# Shaping a minibinder against kinesin light chain

The target is kinesin light chain from Rotaria sordida, possibly a single domain of it.

Target sequence: MFMGFAYRNQYDTDHALESLEQALWMKKKYASDDVQSIATILEGLAIIYGDKGNYHNALQHALECLIIREKCLPQNHIDIGTNFNLIADCYANIENRNMAVEYHRRALAVFKQIQSIEDPLIDISEKNIHHHRKHIHAWFLHGRKCMHRLKKRLFSS

Starting binder: MVTRRELQRLVRELARRFDAFHRAVQAAMRSGSGSLSRREVNRSMRLFSLEFRLLEEMVDELERQ

Here is the predicted structure of the unmutated complex.
Amino acid sequence: MFMGFAYRNQYDTDHALESLEQALWMKKKYASDDVQSIATILEGLAIIYGDKGNYHNALQHALECLIIREKCLPQNHIDIGTNFNLIADCYANIENRNMAVEYHRRALAVFKQIQSIEDPLIDISEKNIHHHRKHIHAWFLHGRKCMHRLKKRLFSS
Amino acid sequence: MVTRRELQRLVRELARRFDAFHRAVQAAMRSGSGSLSRREVNRSMRLFSLEFRLLEEMVDELERQ
């Protein structure tokens, strides 16, 4: 997993892609019950395929990742909302506007549940800005909780 | 293998980068313009999420030892 990420940041995306594809194959073959790791690798592949402009493969991996996460996580989990946005971005780049709008709507529903805030008086243009800001806010709240847990596990004992 | 000290260093680095990213996003939202596009923010958020997951897995492995 880190080797694929490092290649993307230092060398080229083809090496990062090959490393993550091999990691996925090994996990599916030797540790197929480690579904959280498989979802993590699939998300990484979707990001890299999207960066390369290969939106069909990005979509395929993002959808497979969603299937795993929906089985393992509550419906209002931030990772599901983030996964919906990734899928929506893929559909937008494939020029399937209807599916892009649908998955953005699903992502917004998740982020609204996390924030427990709704503002129905904003027009369409402000609603798109509001959706983006709610996603960002929910994500930073989640990231801070993740960071707090990591710090407690590593620094408090 | 990855040691506790190395994981502590990685978490401190991640915390610095996370806080800097948060400040950059807040600044971009206040100005209404800036260097950060919606696509770049979403991409960075996805990469941070991946890094959080990877660090959690490494800490899980450390605790199994």

All structures and binding effects here are computed predictions, not experimental measurements.

## Along the target helix from His132 to Phe155

Step 1 puts valine in place of Gln8 in the binder's first helix. The glutamine hydrogen bonds to the backbone of target Leu154 and rests against Phe155. The design ranks worse than the reference, meaning the best design so far, here the starting binder. No reliable bound arrangement emerges, perhaps because valine's side chain cannot make that bond. The edit is dropped.

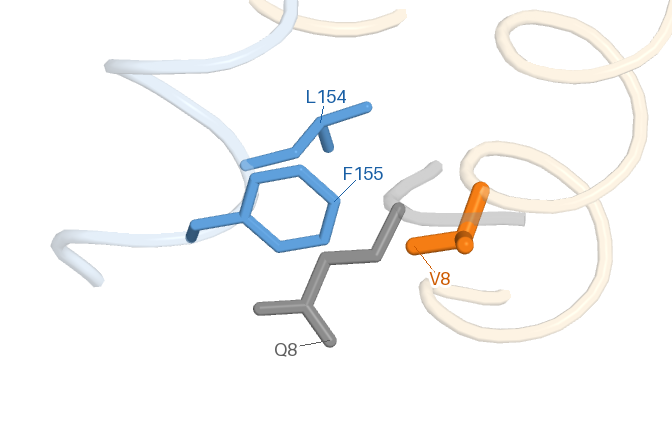
Valine (orange) in place of binder Gln8 (gray), with target Leu154 and Phe155 (blue). Each close-up shows one of several predicted models, with close polar atoms joined by dashes; some don't hold up in repeat predictions, and the text doesn't count them.

Step 2 puts glutamate in place of His22, which touches target Phe140, and aspartate in place of Glu57, which hydrogen bonds to target Ser37. The predicted effect is neutral, and only edits that improve the ranking are carried forward. Glu22 adds a salt bridge to target Arg144, while the shorter Asp57 hardly reaches Ser37, so gain and loss may cancel.

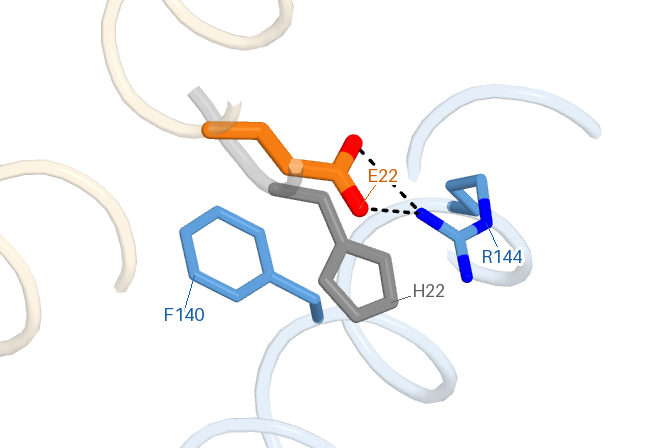
Glutamate in place of His22, with target Phe140 and Arg144.

Step 3 tries tryptophan in place of Arg46 and tyrosine in place of Val59. The arginine contacts target Ile47 and Leu86 and pairs with Asp89; the valine meets target Arg153 and Leu154. The design ranks about the same. Trp46 lies against target Leu20, Glu43, Gly44 and Ile47 and bonds to the Thr40 backbone, while Tyr59 keeps the valine's partners. The new packing may merely repay the lost salt bridge.

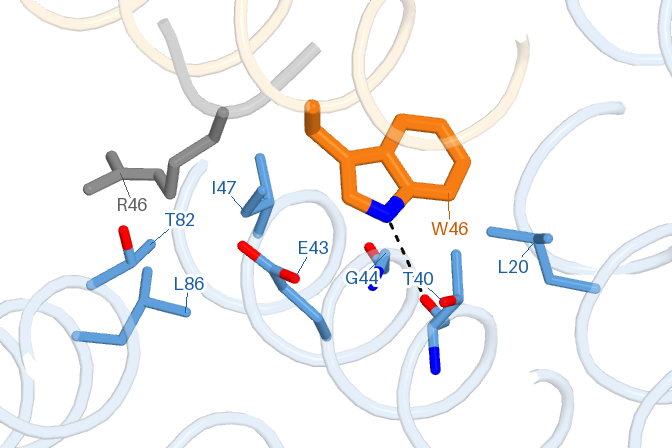
Tryptophan in place of Arg46, with target Leu20, Thr40, Glu43 and Ile47.

Step 4 puts valine in place of Phe18, which nestles among target Trp139, Phe140, Gly143 and Arg144, and glutamine in place of Arg38, which touches target His132. The pair is predicted to be harmless. Gln38 keeps its neighbor, but Val18 only grazes the two aromatic rings. A new contact between binder Phe52 and target Trp139 may compensate.

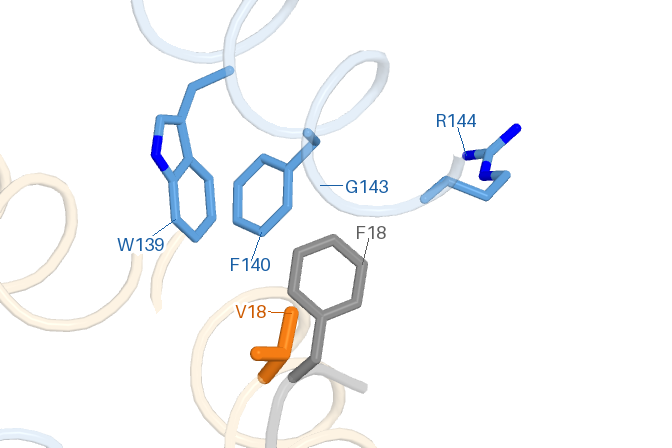
Valine in place of Phe18, with target Trp139, Phe140, Gly143 and Arg144.

Step 5 brings aspartate in place of Arg12, beside target Phe155, and methionine in place of Phe52, which covers target Gly143, Cys146 and Met147. Predicted binding is essentially unchanged. Asp12 gains a salt bridge to target Lys151 and Met52 loses Cys146, possibly an even trade of packing for charge pairing.

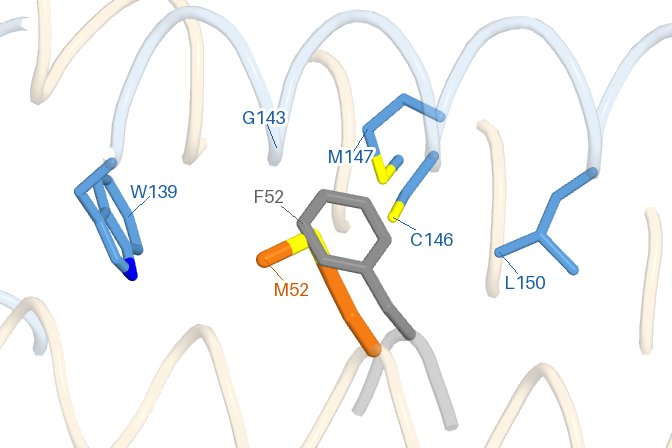
Methionine in place of Phe52, with target Gly143, Cys146 and Met147.

Step 6 puts leucine in place of Met29, which leans on target Arg133 and Ile136. The ranking holds level. Leucine keeps both contacts, and its backbone hydrogen bonds to Arg133. One medium-sized hydrophobic side chain seems to serve as well as another here.

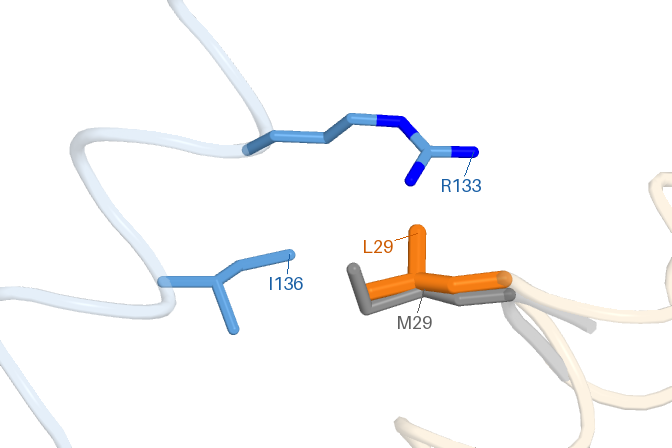
Leucine in place of Met29, with target Arg133 and Ile136.

## The face of the binder's second helix

Step 7 puts lysine in place of both Leu54, which contacts target Phe2, and Met58, which only brushes it. By the model, the design is about as likely to bind as the reference. Neither lysine finds a lasting partner, suggesting that this contact with a target loop contributes little in the starting binder.

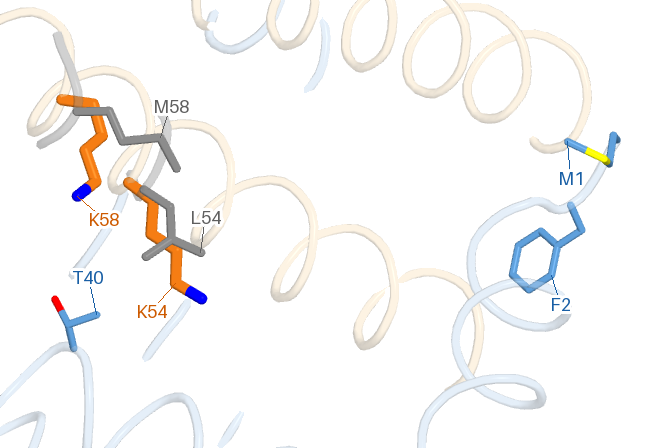
Lysines in place of Leu54 and Met58, with target Met1, Phe2 and Thr40.

Step 8 combines glutamate in place of Arg12, next to target Phe155, with serine in place of Arg46, the partner of target Ile47, Leu86 and Asp89. The predicted effect is neutral. Glu12 stays on Phe155, while the small serine loses the salt bridge and most packing. The binder shifts, bringing its Val11 to target Lys151 and its Arg43 to target Ile47, which may offset the loss.

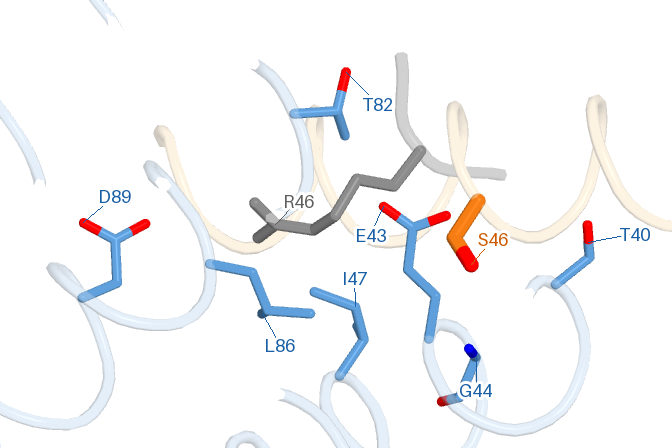
Serine in place of Arg46, with target Glu43, Ile47, Leu86 and Asp89.

Step 9 puts lysine in place of Arg38, against target His132, and phenylalanine in place of Leu62, which scarcely reaches target Leu154. The design ranks alongside the reference. Lys38 retains the histidine contact and Phe62 has no consistent partner, so the added ring probably lies outside the useful interface.

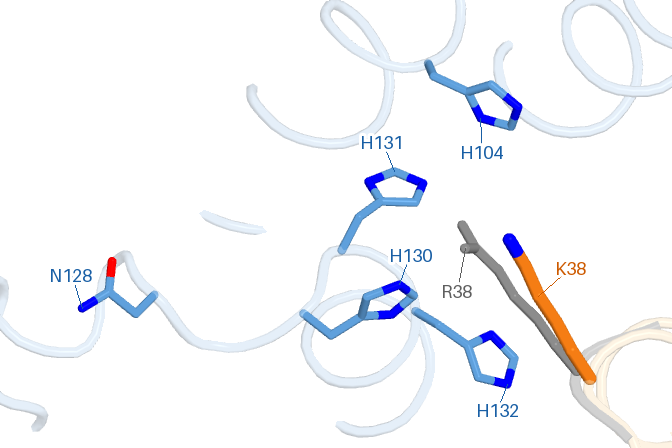
Lysine in place of Arg38, with target His132 and its neighbors.

## The face of the binder's first helix

Step 10 tries leucine in place of Phe18, the ring set against target Trp139, Phe140, Gly143 and Arg144. The edit is predicted to be harmless, though no gain. Leucine holds all but Arg144, and binder Phe52 again reaches Trp139. This position apparently does not require an aromatic ring.

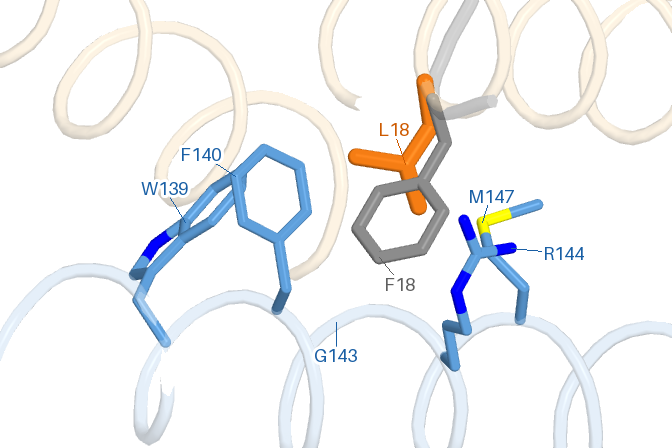
Leucine in place of Phe18, with target Trp139, Phe140 and Gly143.

Step 11 tries tyrosine in place of Phe18, in the same patch. This design is predicted to bind worse. Tyr18 keeps the old contacts, adds target Met147 and hydrogen bonds to the backbone of target Phe140 and Arg144, so contacts alone do not explain the result. Burying a hydroxyl may cost more in lost hydration than these bonds return.

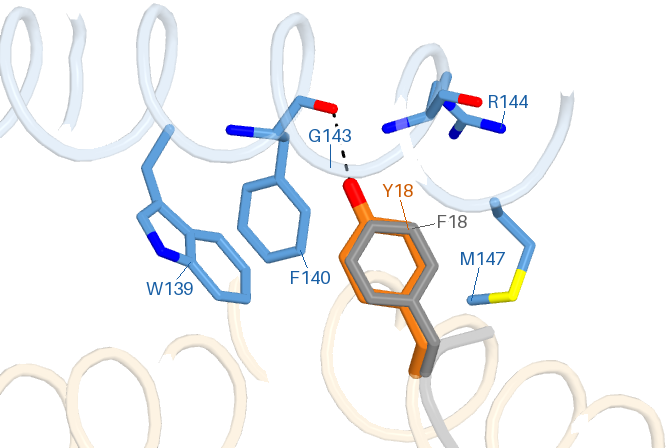
Tyrosine in place of Phe18, with target Trp139, Phe140, Arg144 and Met147.

Step 12 puts tyrosine in place of both Gln8, which bonds to the target's Leu154 backbone, and Asp60, which pairs with target Arg153. The predicted effect is negative, and the binder's placement becomes uncertain. Replacing these polar links with bulky rings is a plausible cause. That agrees with step 1, although the two edits cannot be separated.

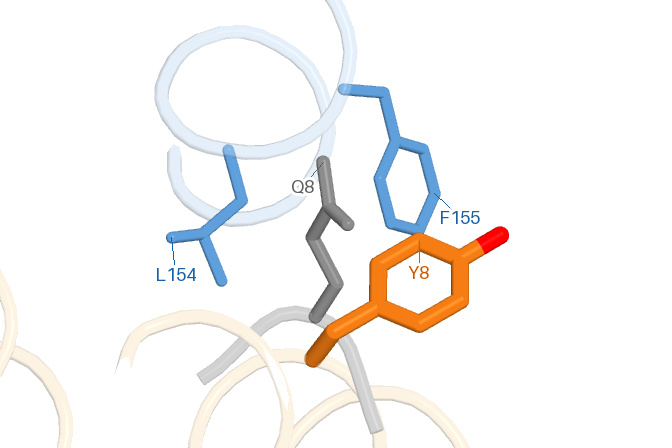
Tyrosine in place of Gln8, with target Leu154 and Phe155.

## The middle of the interface and its flanks

Step 13 puts isoleucine in place of Leu50, which touches target Thr40 from the second helix. The design ranks better and becomes the reference. Ile50 reaches target Phe5 and Glu43 as well as Thr40. The first helix also gains contacts, although binder Arg46 loses its bridge to target Asp89. Since the two side chains are isomers, shape is the likely reason: branching nearer the backbone may fit this surface more closely.

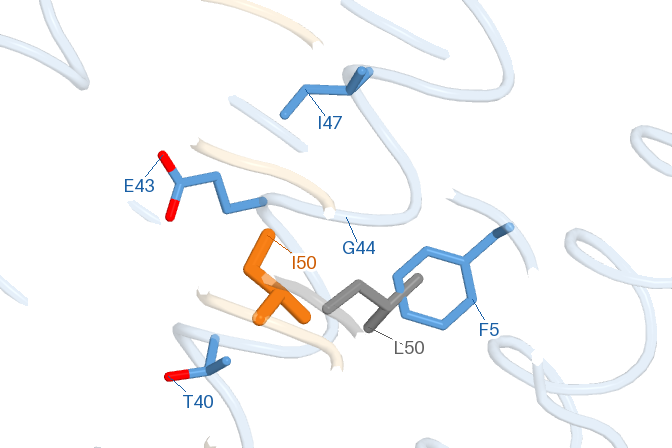
Isoleucine in place of Leu50, with target Phe5, Thr40 and Glu43.

Step 14 puts glutamate in place of both Met29, now against target Arg133 and His137, and Ser44, which skims target Ala6 and Tyr7. The pair is predicted to be helpful, and both are carried forward. Glu29 nearly leaves the interface, whereas Glu44 lies along Tyr7 and hydrogen bonds to its backbone. Loops often expose backbone groups that a longer side chain can reach, which may explain the gain, but neither edit is tested alone.

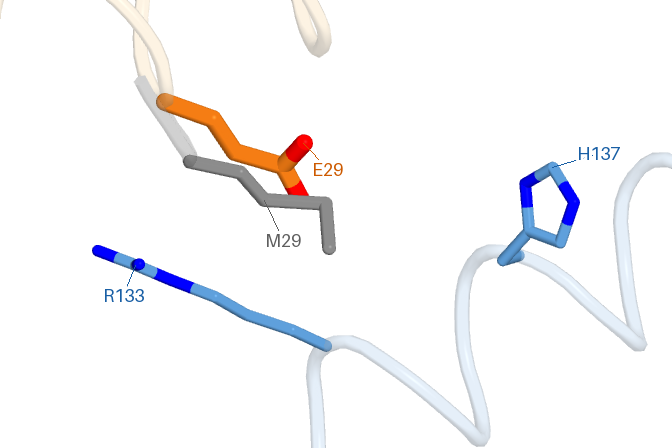
Glutamate in place of Met29, with target Arg133 and His137.

Step 15 has glutamate in place of His22, leucine in place of Glu29 and alanine in place of Arg53. The histidine touches target Phe140 and bonds to Arg144, Glu29 grazes target Arg133, and the arginine meets target Thr40 near the like-charged Arg69. The ranking is about the same, so the reference stands. Glu22 pairs with Arg144, Leu29 settles against Arg133, and Ala53 loses contact. These changes may balance, or each may matter little.

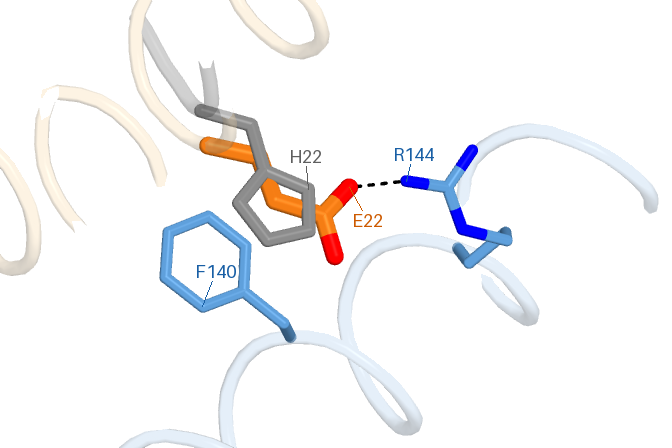
Glutamate in place of His22, with target Phe140 and Arg144.

Step 16 puts arginine in place of Ala20, tyrosine in place of Asn42 and methionine in place of Phe52. The alanine touches target Tyr7, the asparagine has no stable partner, and the phenylalanine covers target Gly143, Cys146 and Met147. By the model, the design is more likely to bind, and all three edits enter the reference. Arg20 pairs with target Asp12. Tyr42 fits among target Pro120, His132, His135 and Ile136, hydrogen bonding to His132. Met52 loses Cys146, as in the neutral step 5, so the other two are likelier contributors, though neither is isolated.

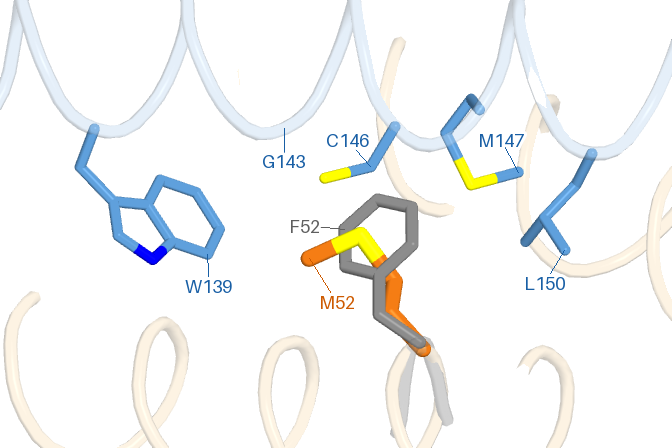
Methionine in place of Phe52, with target Gly143, Cys146 and Met147.

## The charged edges

Step 17 puts lysine in place of Arg17, which rests on target Asp12, close to the like-charged target Arg8. The edit is predicted to be harmful and is dropped. Lys17 makes only glancing contact with target Tyr7 and Asp12. Binder Arg20 loses its salt bridge, and binder Arg9 and Glu13 lose target His15. The charge is unchanged, so arginine's reach and broad, flat tip may be what supports this region.

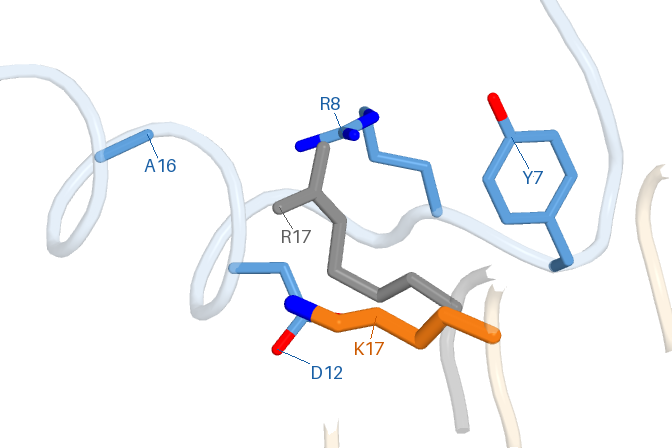
Lysine in place of Arg17, with target Tyr7, Arg8, Asp12 and Ala16.

Step 18 puts isoleucine in place of Val59, which contacts target Leu150, Arg153 and Leu154, and asparagine in place of Asp60, which pairs with that arginine. The design is predicted to bind better and becomes the reference. Ile59 keeps the same partners, and Asn60 makes a hydrogen bond instead of a salt bridge. Contacts also rearrange farther away, where binder Glu13 now pairs with target Arg8. The larger isoleucine may fill its space better, but the contacts do not settle the cause.

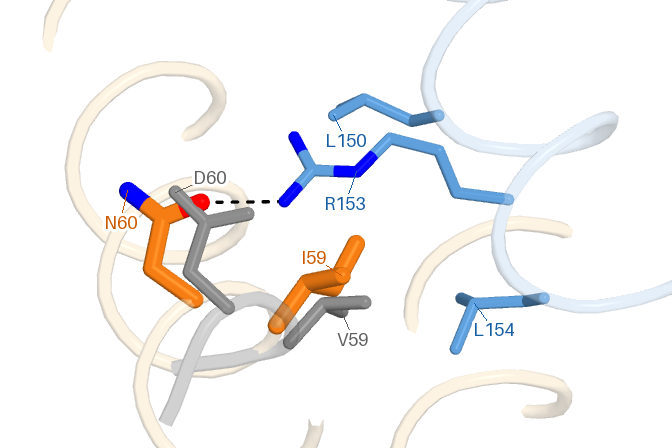
Isoleucine in place of Val59 and asparagine in place of Asp60, with target Leu150, Arg153 and Leu154.

Step 19 combines glutamate in place of His22, lysine in place of Arg46 and phenylalanine in place of Arg53. The histidine meets target Phe140 and Arg144. Both arginines pair with target Asp79, and Arg46 also with target Glu43. The design ranks worse and is set aside. Glu22 bridges to Arg144, and Lys46 keeps both acidic partners but sits near the positive target Arg69. Phe53 moves to target Ala23, Lys27 and Ile41. Glu22 and removal of Arg53 are tolerated in step 15, so repulsion of the lysine or the ring's bulk is a likelier cause.

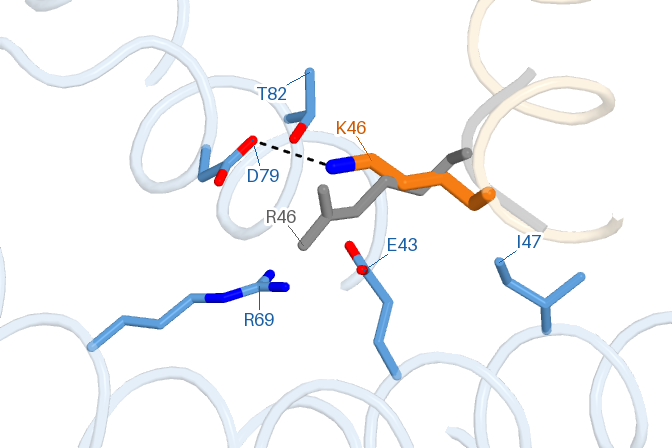
Lysine in place of Arg46, with target Glu43, Ile47, Arg69 and Asp79.

## The interface as a whole

The best design comes from step 18. It ranks far better than the start, has a confidently predicted interface, and carries Arg20, Glu29, Tyr42, Glu44, Ile50, Met52, Ile59 and Asn60.

Final binder: MVTRRELQRLVRELARRFDRFHRAVQAAERSGSGSLSRREVYREMRLFSIEMRLLEEMINELERQ

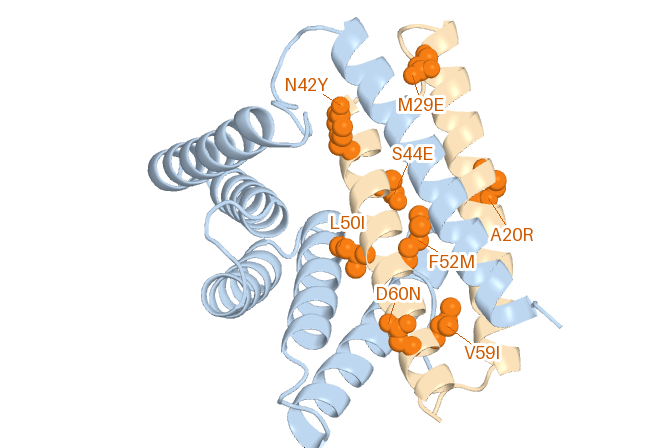
The final complex, with the target pale blue, the binder pale orange and side chains that differ from the start as orange spheres.

The predictions favor a hydrophobic face along the target helix from Trp139 to Leu154, supplied by binder Leu7, Val11, Leu14, Phe18, Phe21, Met45 and Ile59. Position 18 accepts smaller nonpolar residues. At binder position 50, facing target Phe5 and Glu43, isoleucine is the one predicted improvement traced to a single edit.

Around this core, the predictions favor polar side chains with enough reach: Gln8 for the target's Leu154 backbone and Arg17 for the loop around target Ala6. Binder Arg20 and Glu44 at target Tyr7, Tyr42 at target His132, and Ile59 with Asn60 at target Arg153 are also favored, though only as parts of combined edits. Binder positions 12, 29 and 38 appear permissive.

The edits to avoid, by the model, are those that remove the glutamine at position 8, add a hydroxyl to the ring at 18, or shorten Arg17 to lysine. Lysine at 46 combined with phenylalanine at 53 is also suspect. An extra salt bridge or hydrogen bond does not by itself ensure better predicted binding.